# Mutating a minibinder against a sigma-70 region 4 domain-containing protein

The starting design was a 92-residue helical minibinder that sat with helices 2 and 5 against the strands and a neighbouring helix of its target, an RNA polymerase sigma-70 region 4 domain-containing protein from Micrococcaceae. All structures were predicted, and each mutation's effect came from comparing modelled interfaces, not from measurement.

Target sequence: MTLHVTAVRDGRFWFVTSDDIENFYTQARNLAEIPVMARDLASQLTGRPESDFNVEVSIDTPEVTAHLLEAAALAAKAEELKAESARERRAAALVLRRQGVTVRDIGTVLGVSHQRAQQLVSR

Starting binder: MSAEELYEELAELLMEKPLAVRKAMLSYVERGGNKELLEEIKSMSDEEVVELFINALSDMGPKQREFMLKKFGGVSEEFIEEFREIAEKLFE

Backbone model:
């Protein structure tokens, strides 16, 4: 039986509830304890062995989740801006190439090695 | 307000819903496995059960306190708001 439990922070404890079994609630000091305590309680309440239960834990921390979503969005934007920067550096190298500037001098103007300057103009 | 005055105020509020409090207290004691107390509760007055429930609240976080009344007592959100106001002051 899959047992769905929800954990919410409640003072010094995680308060754990489930709608799958009547009168199902408990406290846990840490998240790692929850599957063990949930199986024990489910066995106590139903008379079934603990091995009958597969516990799925949902952690209800909306403020934490909001911060994690914003962090992920910022990371994605950072990758986008990094790609834009790379495109602009290549464009700069190509302008110089079209003017007949040597790869060595392109590297000097852009502040990169001649090897790096060659890479920018070849693609 | 003194702790004694807050306790009396909370007891008066809970006495408005004595069946809800009794249901919540029975669930809490059953969870703890105290068979003697489960039997004793059957002979307790509503006042005695309310006092027992208030003592048990000190072992709960604020979310569990409201959960016990909502889930087992079916009390209104307005009752919970009055409860929360008193309980926050008493147990802080």

From binder helix 2, Ser27 and Arg31 hydrogen-bonded to target Tyr25. On helix 5, Pro62, Lys63 and Gln64 gathered around target Asp10, while Phe67, Met68 and Phe72 lay against Tyr25. Each design below was made from the baseline, the best design up to that point.

## 1. Positions 30 and 62

With lysine in place of Glu30 and aspartate in place of Pro62, predicted affinity fell. Glu30 had made no steady contact, whereas Pro62 had rested on target Asp10. An aspartate there might repel Asp10, but the model could not place this binder reliably, and neither mutation was isolated.

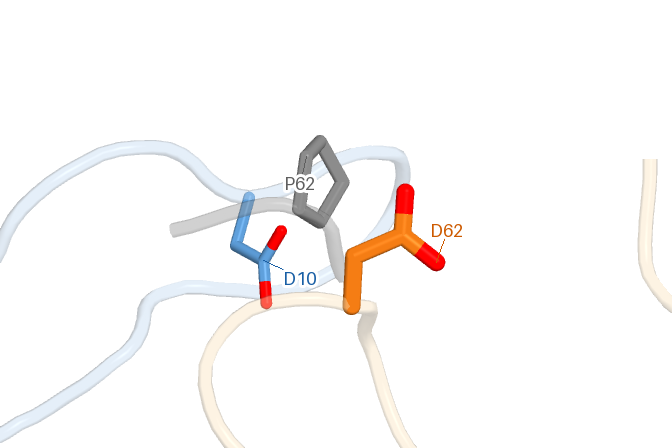
Aspartate in place of Pro62 near target Asp10, with the old side chain gray, the new one orange and target residues blue. Throughout, dashed lines are the polar contacts of just the one model drawn; only those that persist from model to model count as bonds in the text.

## 2. Position 68

Valine in place of Met68 left predicted affinity about the same. The shorter side chain still met target Tyr25, suggesting that this hydrophobic contact did not need methionine's length. The baseline kept methionine.

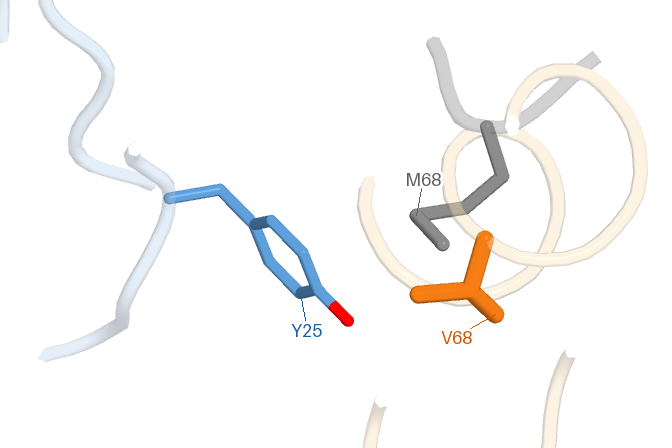
Valine in place of Met68, beside target Tyr25.

## 3. Position 72

Serine in place of Phe72 made little difference to the modelled interaction and was not kept. The ring had lain against target Asn23 and Tyr25, while serine found no lasting partner, so that packing apparently contributed little.

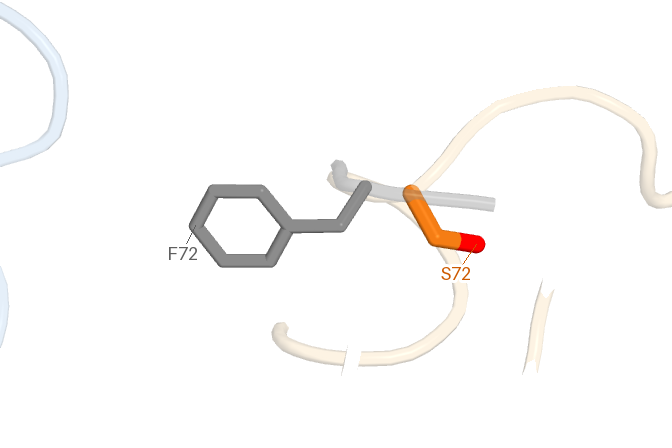
Serine in place of Phe72, with the old binder overlaid on the new pose.

## 4. Positions 64 and 72

Tyrosine in place of Gln64, together with methionine in place of Phe72, raised predicted affinity. Tyr64 kept the backbone hydrogen bond to target Asp10 and gave up glutamine's bond to Gln27, but spread across Phe15, Tyr25, Thr26 and Gln27. Met72 made no steady contact. Among other shifts, binder Arg31 reached target Leu45 and binder Lys71 bonded to Asn23.

A broad ring covering the strands is a plausible explanation, although the mutations were not separated. Both entered the baseline.

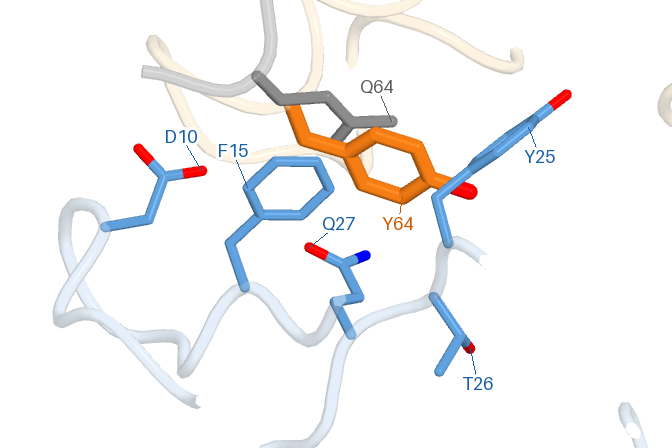
Tyrosine in place of Gln64, with target Asp10, Phe15, Tyr25, Thr26 and Gln27.

## 5. Position 64

Arginine in place of Tyr64 made the modelled interaction much weaker. It still touched target Phe15 and added a hydrogen bond to Gln27, but lost Tyr25 and Thr26. A flexible, charged chain seemed a poor substitute for a ring on this partly aromatic surface.

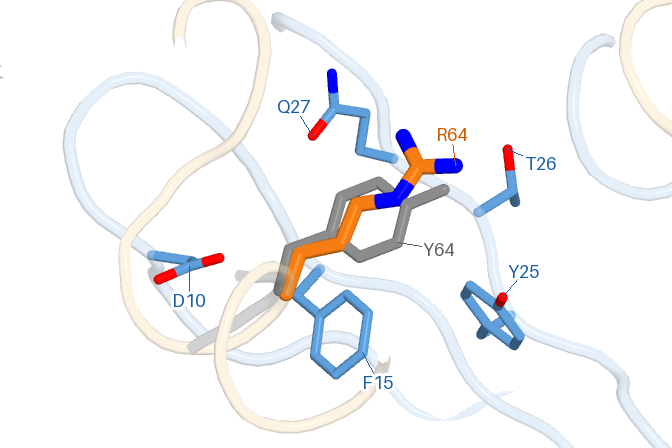
Arginine in place of Tyr64, among target Asp10, Phe15, Tyr25, Thr26 and Gln27.

## 6. Position 62

With tyrosine in place of Pro62, predicted affinity was lower. Packing against target Asp10 gave way to a backbone hydrogen bond with it and a contact with Gly11, and binder Lys63 lost its bond to the Arg9 backbone. Compact, rigid proline may have suited the start of helix 5 better.

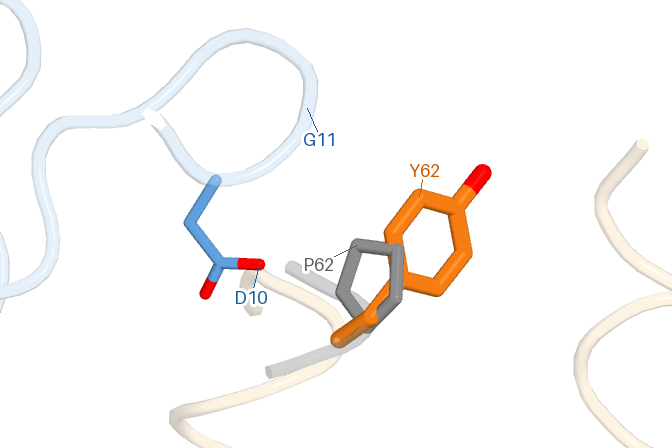
Tyrosine in place of Pro62, beside target Asp10 and Gly11.

## 7. Positions 59 and 64

Phenylalanine in place of Asp59 and glutamine in place of Tyr64 sent predicted affinity sharply down. The binder adopted a different pose: residue 59 left target Gln27 for Leu68, Ala71 and Ala72, and Gln64 only grazed target Ile59 and Thr61. Removing one ring and exposing another may have favoured the other site.

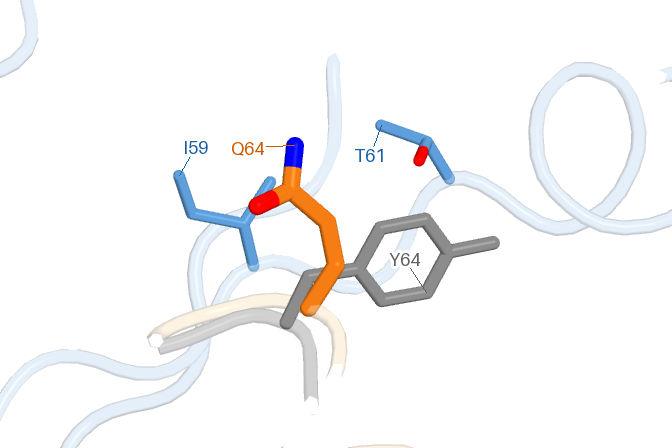
Glutamine in place of Tyr64 near target Ile59 and Thr61, with the old binder overlaid on the new pose.

## 8. Positions 31 and 59

A design with tyrosine in place of both Arg31 and Asp59 was less likely to bind, by the model. Tyr31 still lay against target Tyr25 and Leu41 and bonded to the Asn23 backbone, but lost arginine's hydrogen bonds to Tyr25 and its contact with Leu45. Residue 59 kept its backbone bond to Gln27, which pointed tentatively to position 31 as the cause.

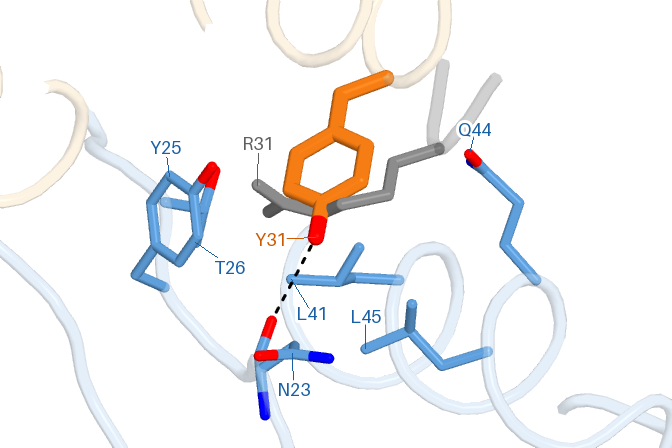
Tyrosine in place of Arg31, with target residues including Asn23, Tyr25, Leu41 and Leu45.

## 9. Position 61

Phenylalanine in place of Gly61 lowered predicted affinity greatly, and no reliable pose emerged. This loop glycine had sat just within reach of target Asp10, Phe13 and Gln27, probably leaving no room for a ring.

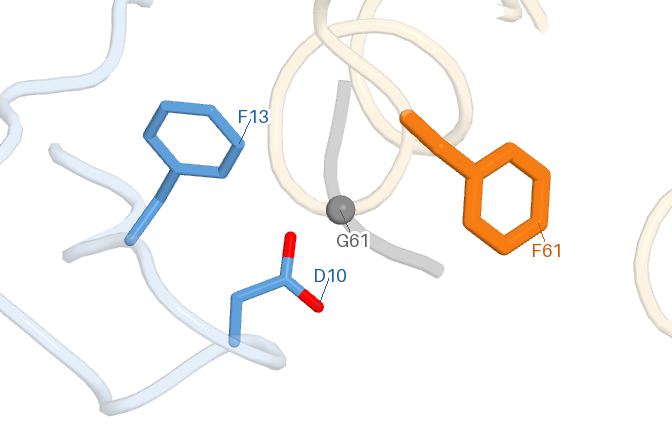
Phenylalanine in place of Gly61, overlaid on the earlier pose near target Asp10 and Phe13.

## 10. Position 63

With glutamate in place of Lys63, the modelled interaction got weaker. The backbone bond to target Asp10 survived, but the bond to the Arg9 backbone disappeared. The new carboxylate also sat close to that of Asp10, making repulsion a likely cost.

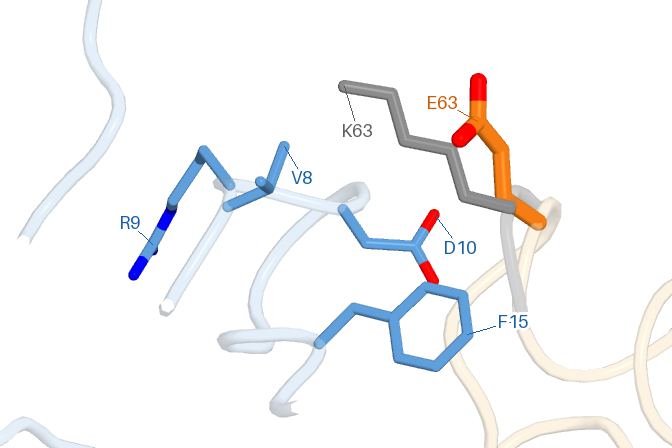
Glutamate in place of Lys63, with target Val8, Arg9, Asp10 and Phe15.

## 11. Positions 64 and 71

Methionine in place of Tyr64 came with phenylalanine in place of Lys71, and predicted affinity fell. Met64 covered much of tyrosine's patch but missed target Thr26. Phe71 stayed against Tyr25 but could not supply lysine's hydrogen bond to Asn23. Either mutation could have been responsible.

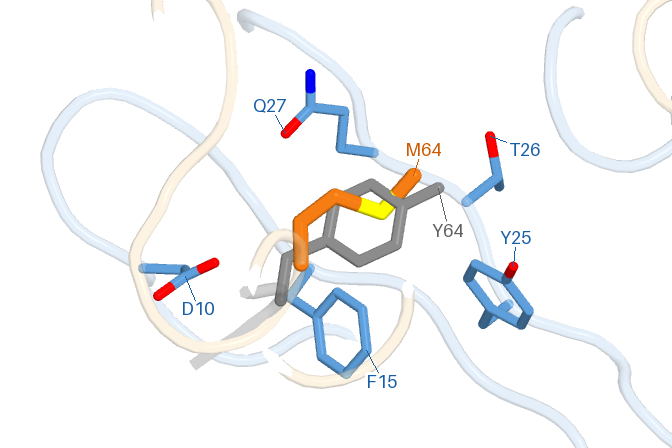
Methionine in place of Tyr64, with target Asp10, Phe15, Tyr25, Thr26 and Gln27.

## 12. Positions 59 and 64

With histidine in place of Asp59 and phenylalanine in place of Tyr64, predicted affinity held roughly level, and the baseline stood. His59 preserved the backbone bond to target Gln27, and Phe64 covered Phe15, Tyr25 and Gln27 without reaching Thr26. The ring therefore seemed to matter more than tyrosine's hydroxyl.

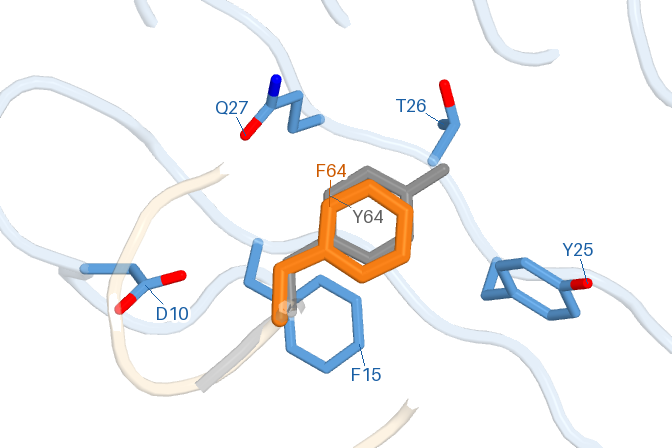
Phenylalanine in place of Tyr64, among target Asp10, Phe15, Tyr25, Thr26 and Gln27.

## 13. Position 72

Glutamate in place of Met72 made the modelled interaction stronger and was carried forward. Where methionine had lacked a steady partner, glutamate hydrogen-bonded to target Tyr25. A carboxylate is a good acceptor for a tyrosine hydroxyl, which may explain the gain, although other contacts shifted too, including a new backbone bond from binder Ser58 to target Arg12.

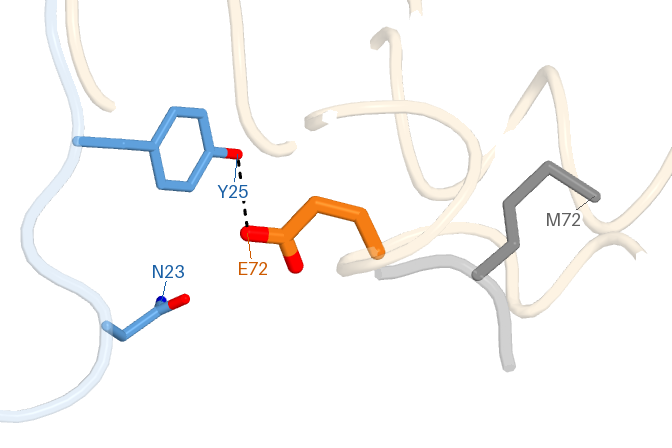
Glutamate in place of Met72, beside target Asn23 and Tyr25.

## 14. Position 19

With proline in place of Leu19, predicted affinity rose, and the mutation joined the baseline. Neither residue made steady contact with the target, so the contacts did not explain the result. Proline may have influenced the shape of helix 2, where it sat.

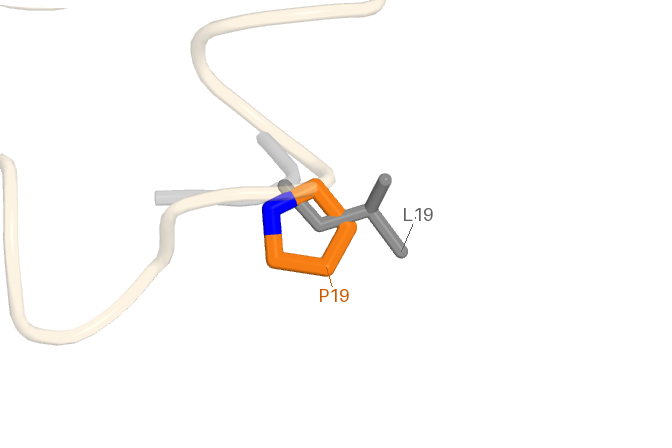
Proline in place of Leu19, with no target residue near enough to show.

## 15. Positions 30 and 31

Lysine in place of both Glu30 and Arg31 left predicted affinity essentially unchanged, and neither was adopted. Residue 30 only brushed target Gln44 with either charge. Lys31 lost the bond to the Asn23 backbone but, like arginine, bonded to Tyr25 and Gln44 and lay along Tyr25 and Leu41. Either long, basic side chain appeared to serve.

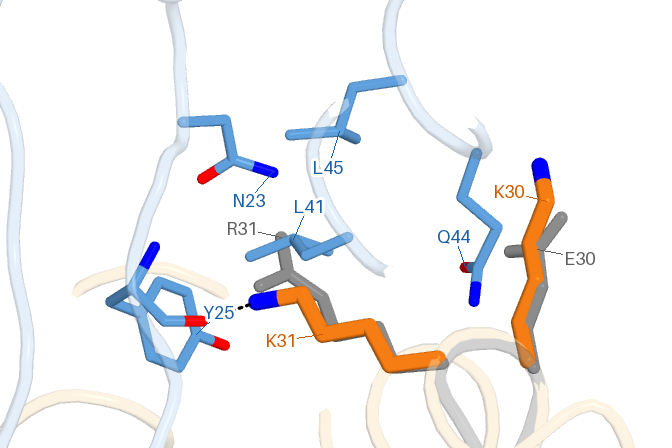
Lysine in place of Arg31 and Glu30, with target Asn23, Tyr25, Leu41, Gln44 and Leu45.

## 16. Positions 62 and 67

Aspartate in place of Pro62 and asparagine in place of Phe67 made the design far less likely to bind, by the model, which found no dependable pose. Pro62 had touched target Asp10, and Phe67 had spanned Phe15 and Tyr25. Charge repulsion and lost aromatic packing could both have contributed.

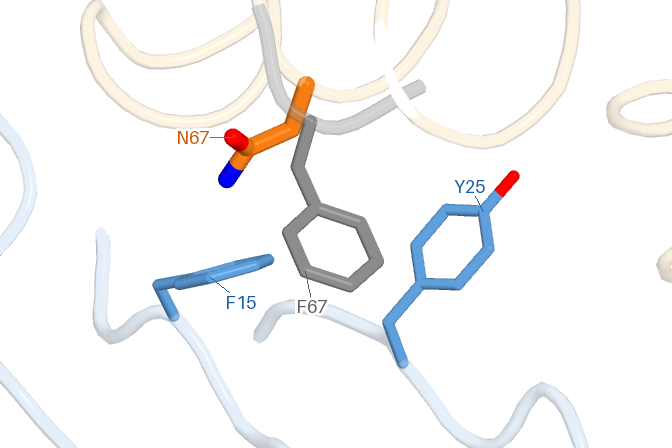
Asparagine in place of Phe67, overlaid on the earlier pose near target Phe15 and Tyr25.

## 17. Position 72

With aspartate in place of Glu72, predicted affinity was much lower. The hydrogen bond and packing with target Tyr25 both vanished, and binder Arg31 lost contact with Leu41 and Gln44. Aspartate has the same charge but is one methylene shorter, so an acid here apparently needed the length to reach Tyr25.

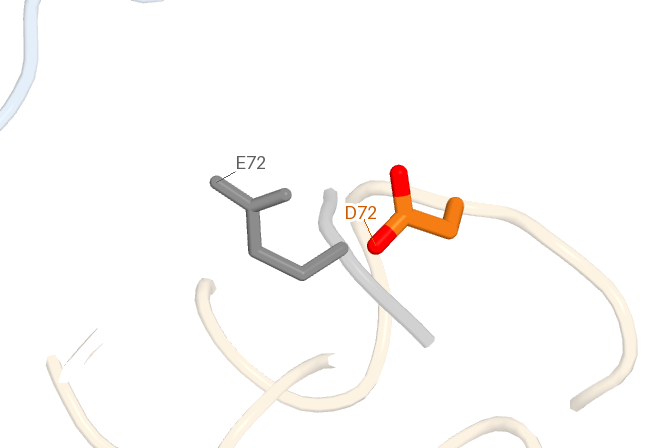
Aspartate in place of Glu72, with the old binder overlaid on the new pose.

## 18. Position 62

Tyrosine in place of Pro62, now on the baseline carrying Pro19 and Glu72, caused a large fall in predicted affinity. Proline had still rested on target Asp10, while the mutant could not be placed with confidence. As in design 6, added bulk or lost rigidity may have been the reason.

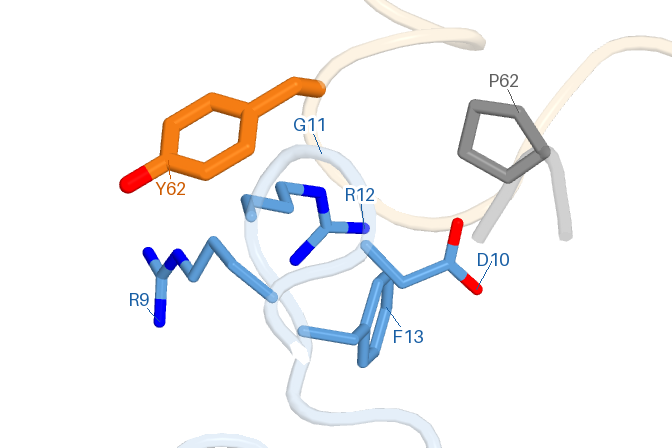
Tyrosine in place of Pro62, overlaid on the earlier pose beside target Arg9 through Phe13.

## 19. Position 58

Glutamine in place of Ser58 had no clear effect on predicted affinity and was not kept. Both loop residues bonded to target Arg12 through their backbone, which probably made the side chain unimportant.

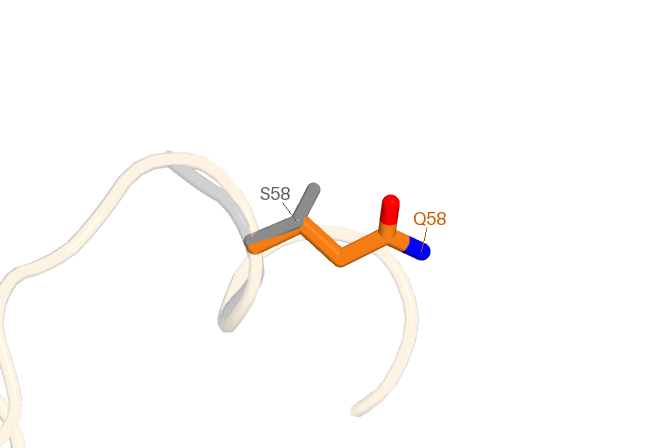
Glutamine in place of Ser58, with no target residue drawn.

## What the predictions favoured

Design 14 was the best overall, with proline in place of Leu19, tyrosine in place of Gln64 and glutamate in place of Phe72. Its interface was confidently modelled, and its predicted affinity was far higher than the starting design's.

Final binder: MSAEELYEELAELLMEKPPAVRKAMLSYVERGGNKELLEEIKSMSDEEVVELFINALSDMGPKYREFMLKKEGGVSEEFIEEFREIAEKLFE

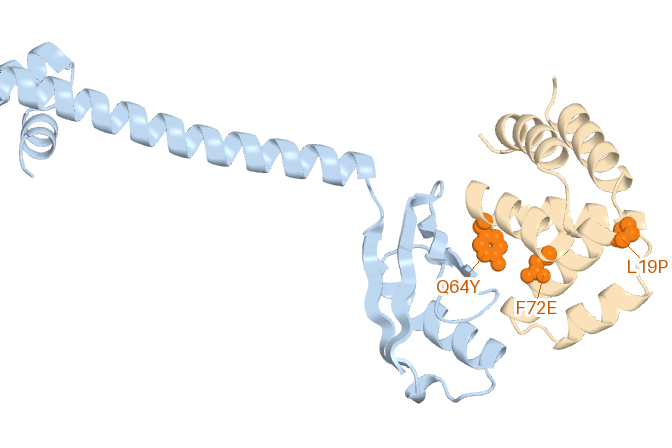
The final complex, with the target pale blue, the binder pale orange and the mutated side chains as orange spheres.

The predictions favoured a binder that surrounded target Tyr25 and covered Phe15. That meant aromatic rings at binder positions 64 and probably 67, a hydrophobic residue at 68, a long basic side chain at 31, and glutamate at 72 to reach Tyr25. Near target Asp10 they favoured Gly61, Pro62 and Lys63, and away from the interface, Pro19. Positions 58 and 59 bonded through their backbones and tolerated some change.

The changes to avoid, by the model, were bulky rings at 61 or 62, acids next to target Asp10, replacing the ring at 64 with a flexible chain, and shortening the glutamate at 72 to aspartate.